Mutating a minibinder against the ADP-ribose pyrophosphatase YjhB

The target is YjhB, a NUDIX family ADP-ribose pyrophosphatase from Actinomycetes, and this sequence may represent one domain of it: MPTPDFIRRLRAHIGQDLLWLIGVTAVVVDAERRVLLHRRADDGAWSTPGGIVEPGEQPAAALVREVEEETGVLVVCERIGGVSSEEPFTYANGDRVQFMDIAFRCRPVGGEARVDGDESLDVGWFPLDGLPPLSGTVLRRIRCAFAEGAAWFAAPDADPAPRAVPEAAPAPAPPVARPGGSGG

The starting minibinder has 66 residues: DDDDDDLLFELLVDKFFDFLLKLKPKGKDDKIRIVRVHSNDDGKSYYELTFYFKNGEIWFSIKRVR

The site is mainly a target loop running from Leu128 to Ser135 and the helix that follows, which carries Gly136, Leu139, Arg143 and Phe146. The binder lays its third strand along the loop, with Ile58, Phe60 and Ile62 making backbone hydrogen bonds to target Gly136, Leu134 and Leu131, respectively. Its first helix covers the target helix with Phe9, Val13, Phe17 and Leu21, while Asp14 and Asp18 form salt bridges with target Arg143.

Every structure and binding outcome here is computed, and none is measured. Each candidate is made from the best design so far, called the parent, and compared with it.

What happens when the starting binder takes Tyr47→Phe, Ile58→Pro and Ile62→Ala together? The candidate comes out far behind in the prediction, with no reliable placement on the target. In the parent, Tyr47 on the second strand hydrogen bonds to target Asp129, Ile58 pairs with target Gly136, and Ile62 rests against target Asp129, Gly130 and Leu131. Phenylalanine lacks the hydroxyl, proline lacks the backbone NH that strands use for pairing, and alanine offers little packing surface. Any of these could contribute.

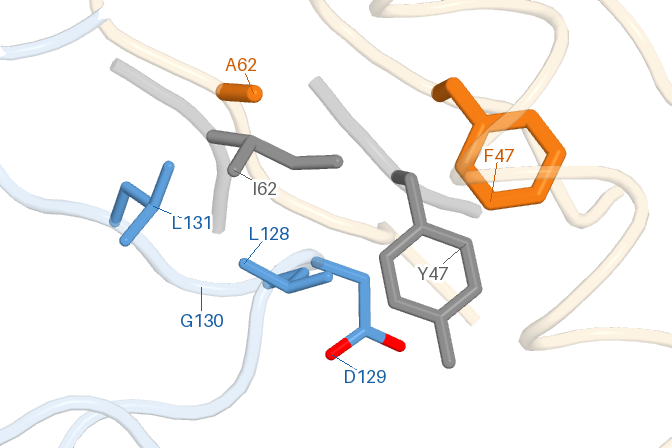
Binder Ile62→Ala and Tyr47→Phe beside target Leu128 to Leu131, with old side chains in gray, new ones in orange and target residues in blue. These views use one predicted model apiece and draw its polar contacts as dashes; a bond that most other predictions lack is treated as absent in the text.

How does Ile62→Ser fare alone? It also falls far behind the parent in the prediction. A small polar side chain replaces the branched hydrocarbon lying against target Asp129 to Leu131. Lost packing may be the cost in this parent, though there is no dependable complex to show what the serine does.

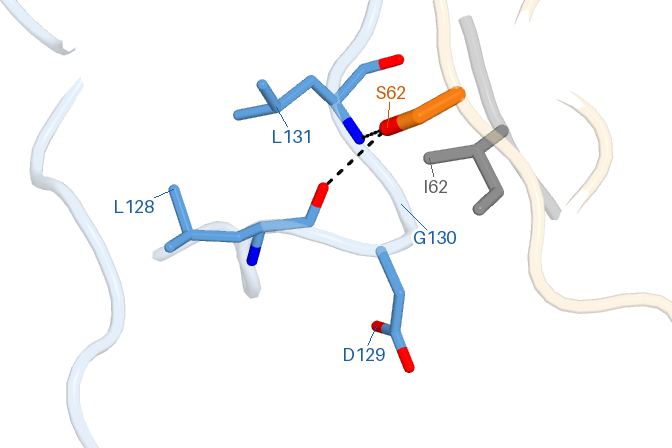
Binder Ile62→Ser beside target Leu128, Asp129, Gly130 and Leu131.

What about Trp59→Tyr, in the binder's third strand? The prediction puts it far behind, without a settled binding mode. The parent's tryptophan spreads across target Pro133, Leu134 and Ser135 and reaches Ala45. Tyrosine is still aromatic, but its smaller ring and polar tip may fit that surface poorly.

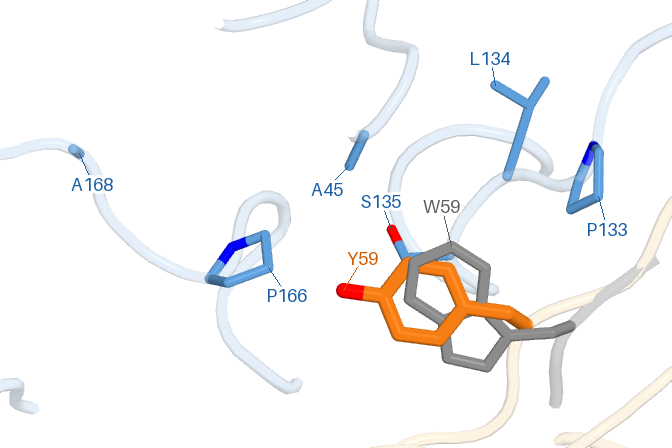
Binder Trp59→Tyr with target residues including Ala45, Pro133, Leu134 and Ser135.

What does Gly56→Tyr do in the binder loop just before that strand? This candidate lands far behind in the prediction and cannot be placed with confidence. Gly56 has no lasting target contact, so lost contacts do not explain it. Glycine allows backbone angles that other residues resist, and the turn may depend on that freedom.

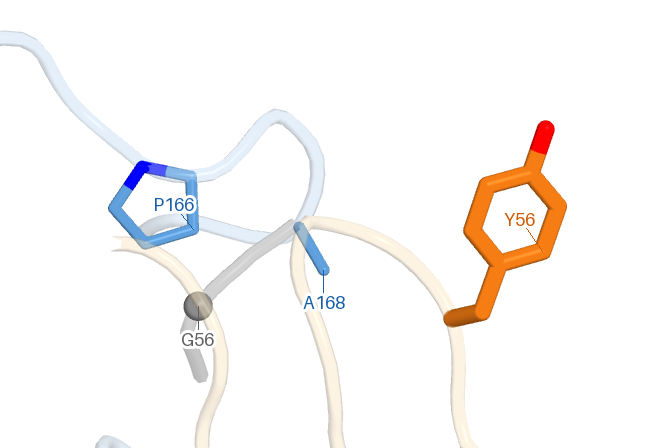
Binder Gly56→Tyr, laid onto the parent's pose, near target Pro166 and Ala168.

How do Asp5→Ser, Leu8→Ile and Ile58→Glu work as a set? They come out far behind in the prediction, leaving the complex uncertain. On the parent's helix, Asp5 only grazes target Arg33, and Leu8 does the same with target Asp129. Glutamate at 58 could in principle keep the backbone bond to target Gly136, but it would bring a charge near target Leu139. That is one possible cause among three mutations.

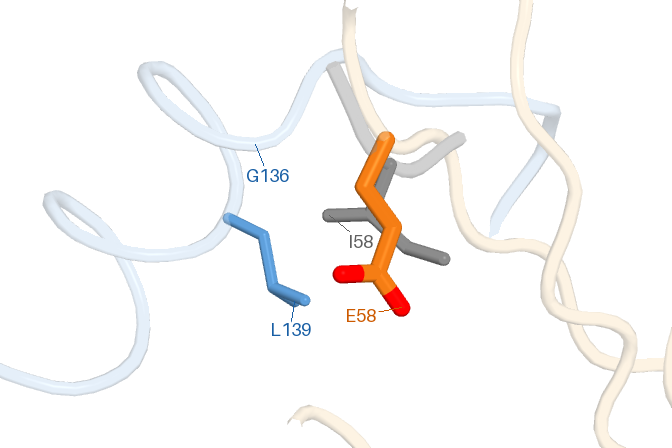
Binder Ile58→Glu near target Gly136 and Leu139.

Where does Leu20→Arg leave the binder? Far behind the parent in the prediction, with no convincing docked arrangement. Leu20 sits on the first helix and just brushes target Leu139. A long, charged side chain may be unwelcome beside this hydrophobic patch, or it may disturb the binder's own packing.

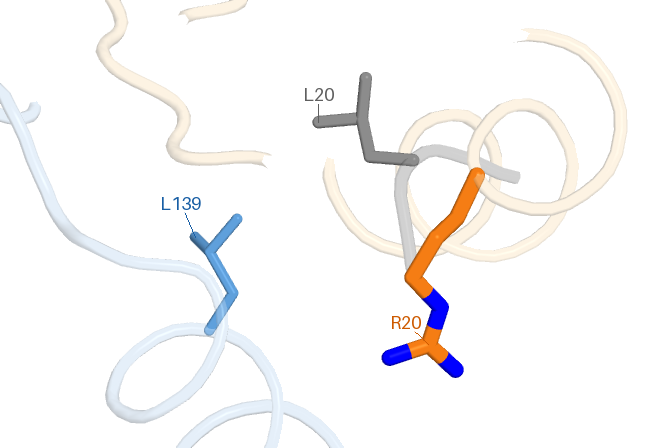
Binder Leu20→Arg, laid onto the parent's pose, beside target Leu139.

And Asp18→Phe, on the same helix? It too finishes far behind in the prediction, and its position on the target is unresolved. Asp18 both lies against target Arg143 and forms a salt bridge with it. An aromatic ring can stack on arginine, but the result suggests that it is no substitute for the negative charge here.

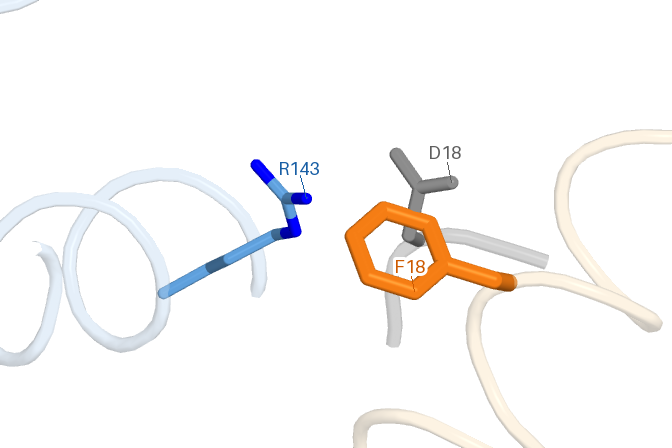
Binder Asp18→Phe, laid onto the parent's pose, beside target Arg143.

What follows from combining Asp14→Ser, Asp18→Ser and Ile58→Leu? The candidate trails far behind in the prediction and yields no trustworthy complex. The serines remove both charges that pair with target Arg143, while leucine reshapes the residue bonded to target Gly136. Losing the salt bridges would fit the previous result, although leucine is also less inclined to form strands than isoleucine.

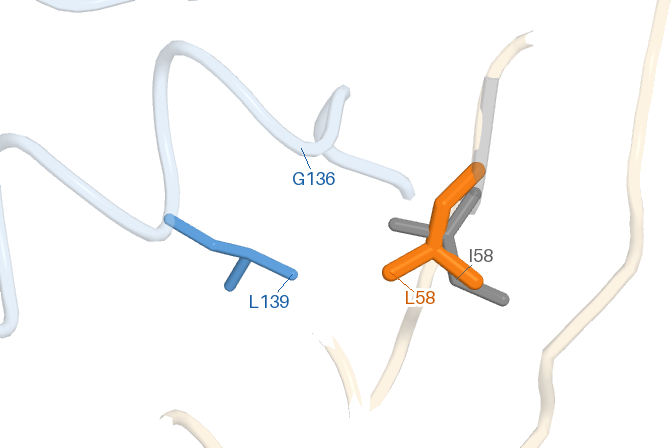
Binder Ile58→Leu near target Gly136 and Leu139.

How does the binder respond to Phe9→Tyr, Glu57→Gln and Ile62→Met? It comes out far behind in the prediction, again without a clear placement. In the parent, Phe9 touches target Leu128 and Phe146, Glu57 hydrogen bonds to target Gly136 and Thr137, and Ile62 sits against the target loop. An added hydroxyl, a lost charge and a more flexible chain each look modest, but they alter three parts of the interface at once, and their effects cannot be separated.

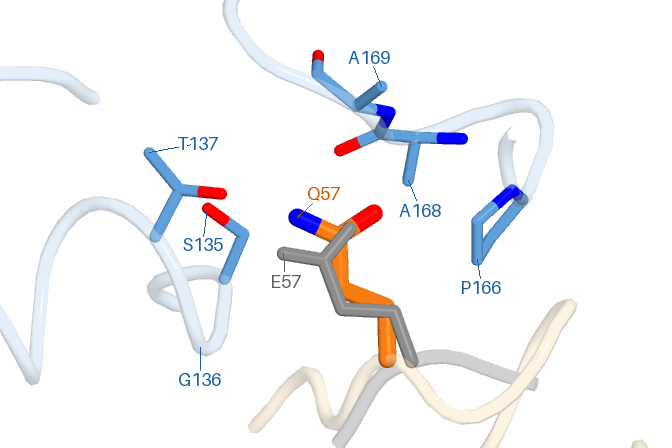
Binder Glu57→Gln, laid onto the parent's pose, with target residues including Ser135, Gly136 and Thr137.

What does Tyr47→His do? It comes out ahead in the prediction. Like tyrosine, histidine lies against target Asp129 and hydrogen bonds to it, and elsewhere binder Asp14 gains a backbone hydrogen bond to target Arg143. The smaller polar ring may let the binder settle more comfortably, though the similar local contacts do not fully explain the gain. This candidate becomes the parent, carrying His47 forward.

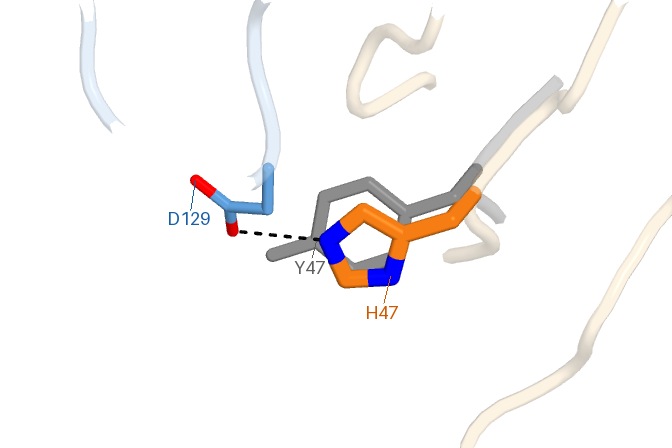
Binder Tyr47→His beside target Asp129.

What do Trp59→Met, Ile62→Ser and Arg66→Asn do to this new parent? The candidate comes out about level in the prediction, so the parent stays. Met59 keeps the contacts with target Pro133, Leu134 and Ser135 but does not reach Ala45. Ser62 retains the backbone pairing with target Leu131 and adds hydrogen bonds to the backbone of target Leu128, Gly130 and Leu131, a role suited to a small hydroxyl group. Position 66 makes no steady contact either way.

Nearby, binder Lys63 and Arg64 gain backbone bonds to target Asp129, and Phe60 gains contact with target Leu131. Those gains may be offset as His47 loses its hydrogen bond to target Asp129 and Glu57 loosens its hold on target Gly136 and Thr137. Ile62→Ser was very costly alone in the starting design, so its effect appears to depend on the surrounding sequence.

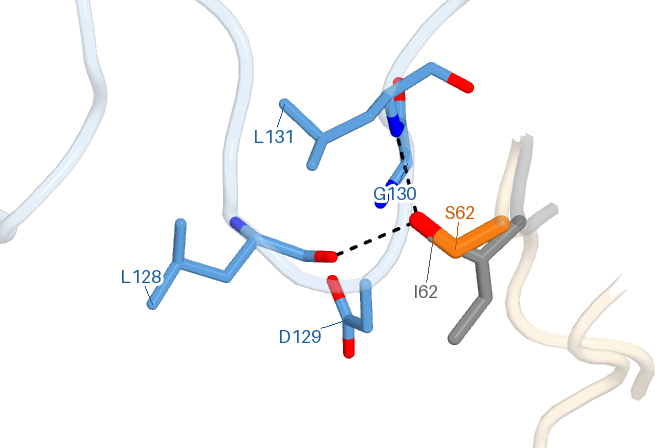
Binder Ile62→Ser with the target loop from Leu128 to Leu131.

What is the effect of Lys15→Glu on the binder's first helix? The prediction places it far behind the parent. Neither side chain contacts the target steadily, yet the salt bridges from binder Asp6 to target Arg33 and from Asp14 to target Arg143 disappear, as does Val13's contact with that arginine. Adding another negative charge to an already acidic helix may destabilize or shift it.

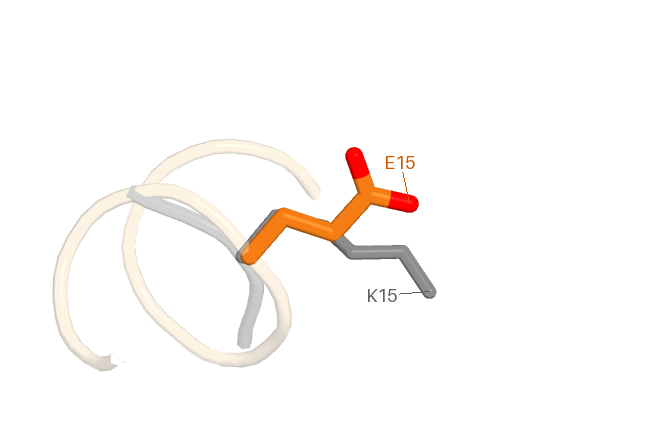
Binder Lys15→Glu, with no target residue close enough to be drawn.

How do Leu8→Phe, Trp59→Met and Ile62→Ser fare together? They come out ahead in the prediction, and all three pass into the new parent alongside His47. Met59 again covers target Pro133 to Ser135, and Ser62 again bonds to the target loop's backbone. Binder Phe60 gains contact with target Leu131, Lys63 pairs with the backbone of target Asp129, and Phe9 trades target Phe146 for Asp129. Hydrogen bonds from His47 to target Asp129 and from Glu57 to target Gly136 are lost.

The earlier candidate with Met59 and Ser62 was only level, and this one differs from it by having Phe8 and keeping Arg66. Phe8 only skims target Asp129, where Leu8 had been packed, so its direct contacts do not explain the advantage. An indirect effect on the helix is possible, but no single mutation can take the credit.

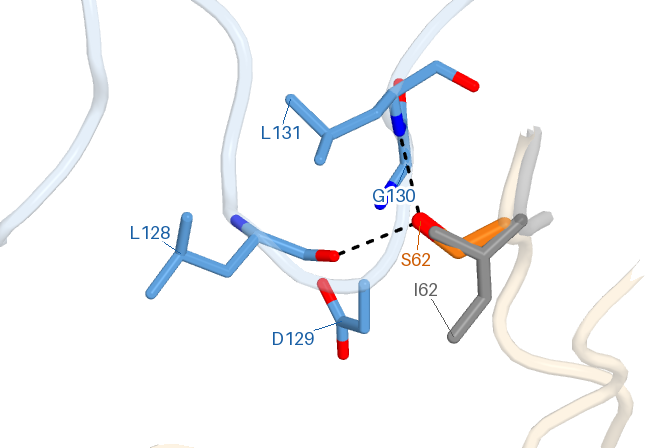
Binder Ile62→Ser next to target Leu128, Asp129, Gly130 and Leu131.

What happens when this parent takes Glu10→Asp, Lys15→Glu and Phe60→Tyr? It drops far behind in the prediction, with no reliable bound structure. Glu10 and Lys15 have no steady target contacts, whereas Phe60 nestles against target Leu131 and Leu139 and pairs with the Leu134 backbone. A hydroxyl could be costly among those leucines, but Lys15→Glu has already done harm alone and might be enough.

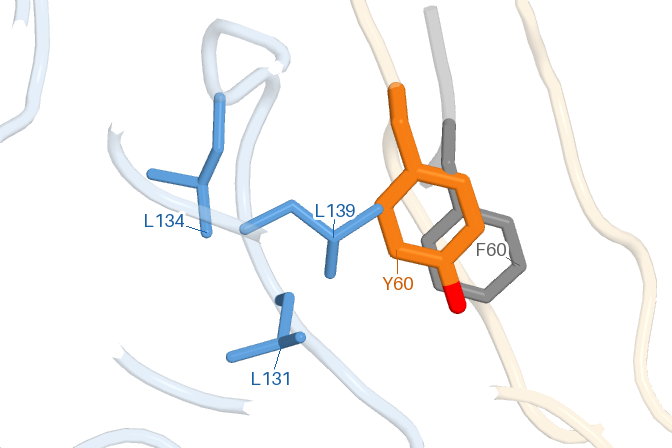
Binder Phe60→Tyr among target Leu131, Leu134 and Leu139.

What does Lys15→Glu do by itself in the same parent? It comes out far behind in the prediction, and the binder has no well-defined position. With no direct contact to lose, an effect on the helix's charge balance remains a reasonable inference. Because this mutation is sufficient for a large setback, the previous candidate says little about Asp10 or Tyr60.

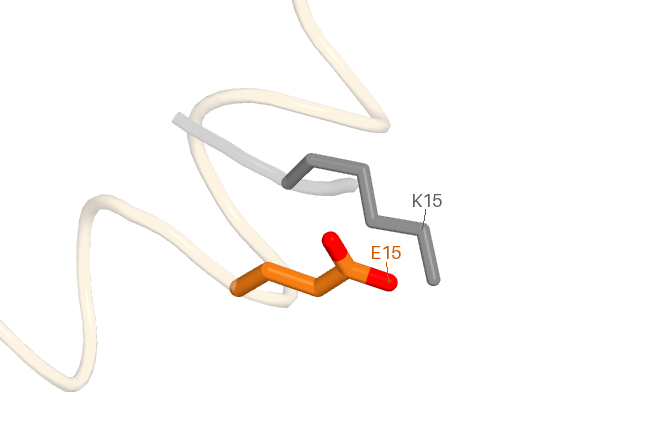
Binder Lys15→Glu, with no target residue near enough to show.

The best design overall carries Leu8→Phe, Tyr47→His, Trp59→Met and Ile62→Ser. It comes out far ahead of the start in the prediction, with a confidently modelled interface.

Its sequence is: DDDDDDLFFELLVDKFFDFLLKLKPKGKDDKIRIVRVHSNDDGKSYHELTFYFKNGEIMFSSKRVR

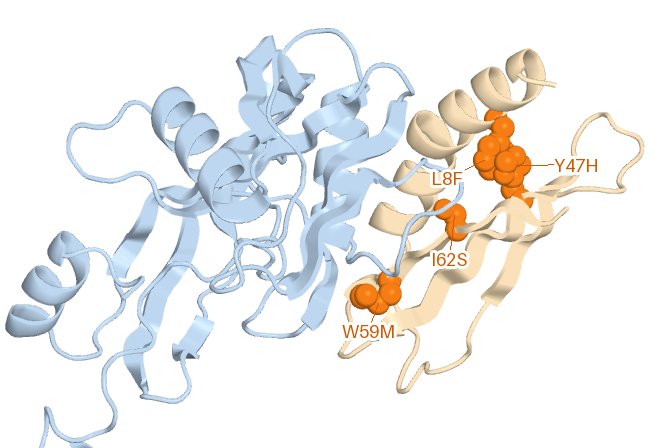
The whole final complex, with the target in pale blue, the binder in pale orange and side chains that differ from the start as orange spheres.

Against this target, the predictions favor a binder strand that pairs with the backbone from target Asp129 to Gly136, here through positions 58, 60, 62, 63 and 64. The favored strand keeps isoleucine at 58, has a nonpolar side chain at 59 over target Pro133 to Ser135, and sets Phe60 against target Leu131 and Leu139. Serine at 62 can hydrogen bond into the loop, but is favored only in the company of His47 and Met59 among these candidates. Binder His47 rests against target Asp129, and Arg64 forms a salt bridge with it.

On the binder helix, the predictions favor hydrophobic side chains at 9, 12, 13, 17 and 21, with aspartates at 14 and 18 facing target Arg143. They argue against phenylalanine at 18, arginine at 20 and tyrosine at 59. They also warn against tyrosine in place of Gly56 and glutamate in place of Lys15, even though neither position holds a steady contact with the target.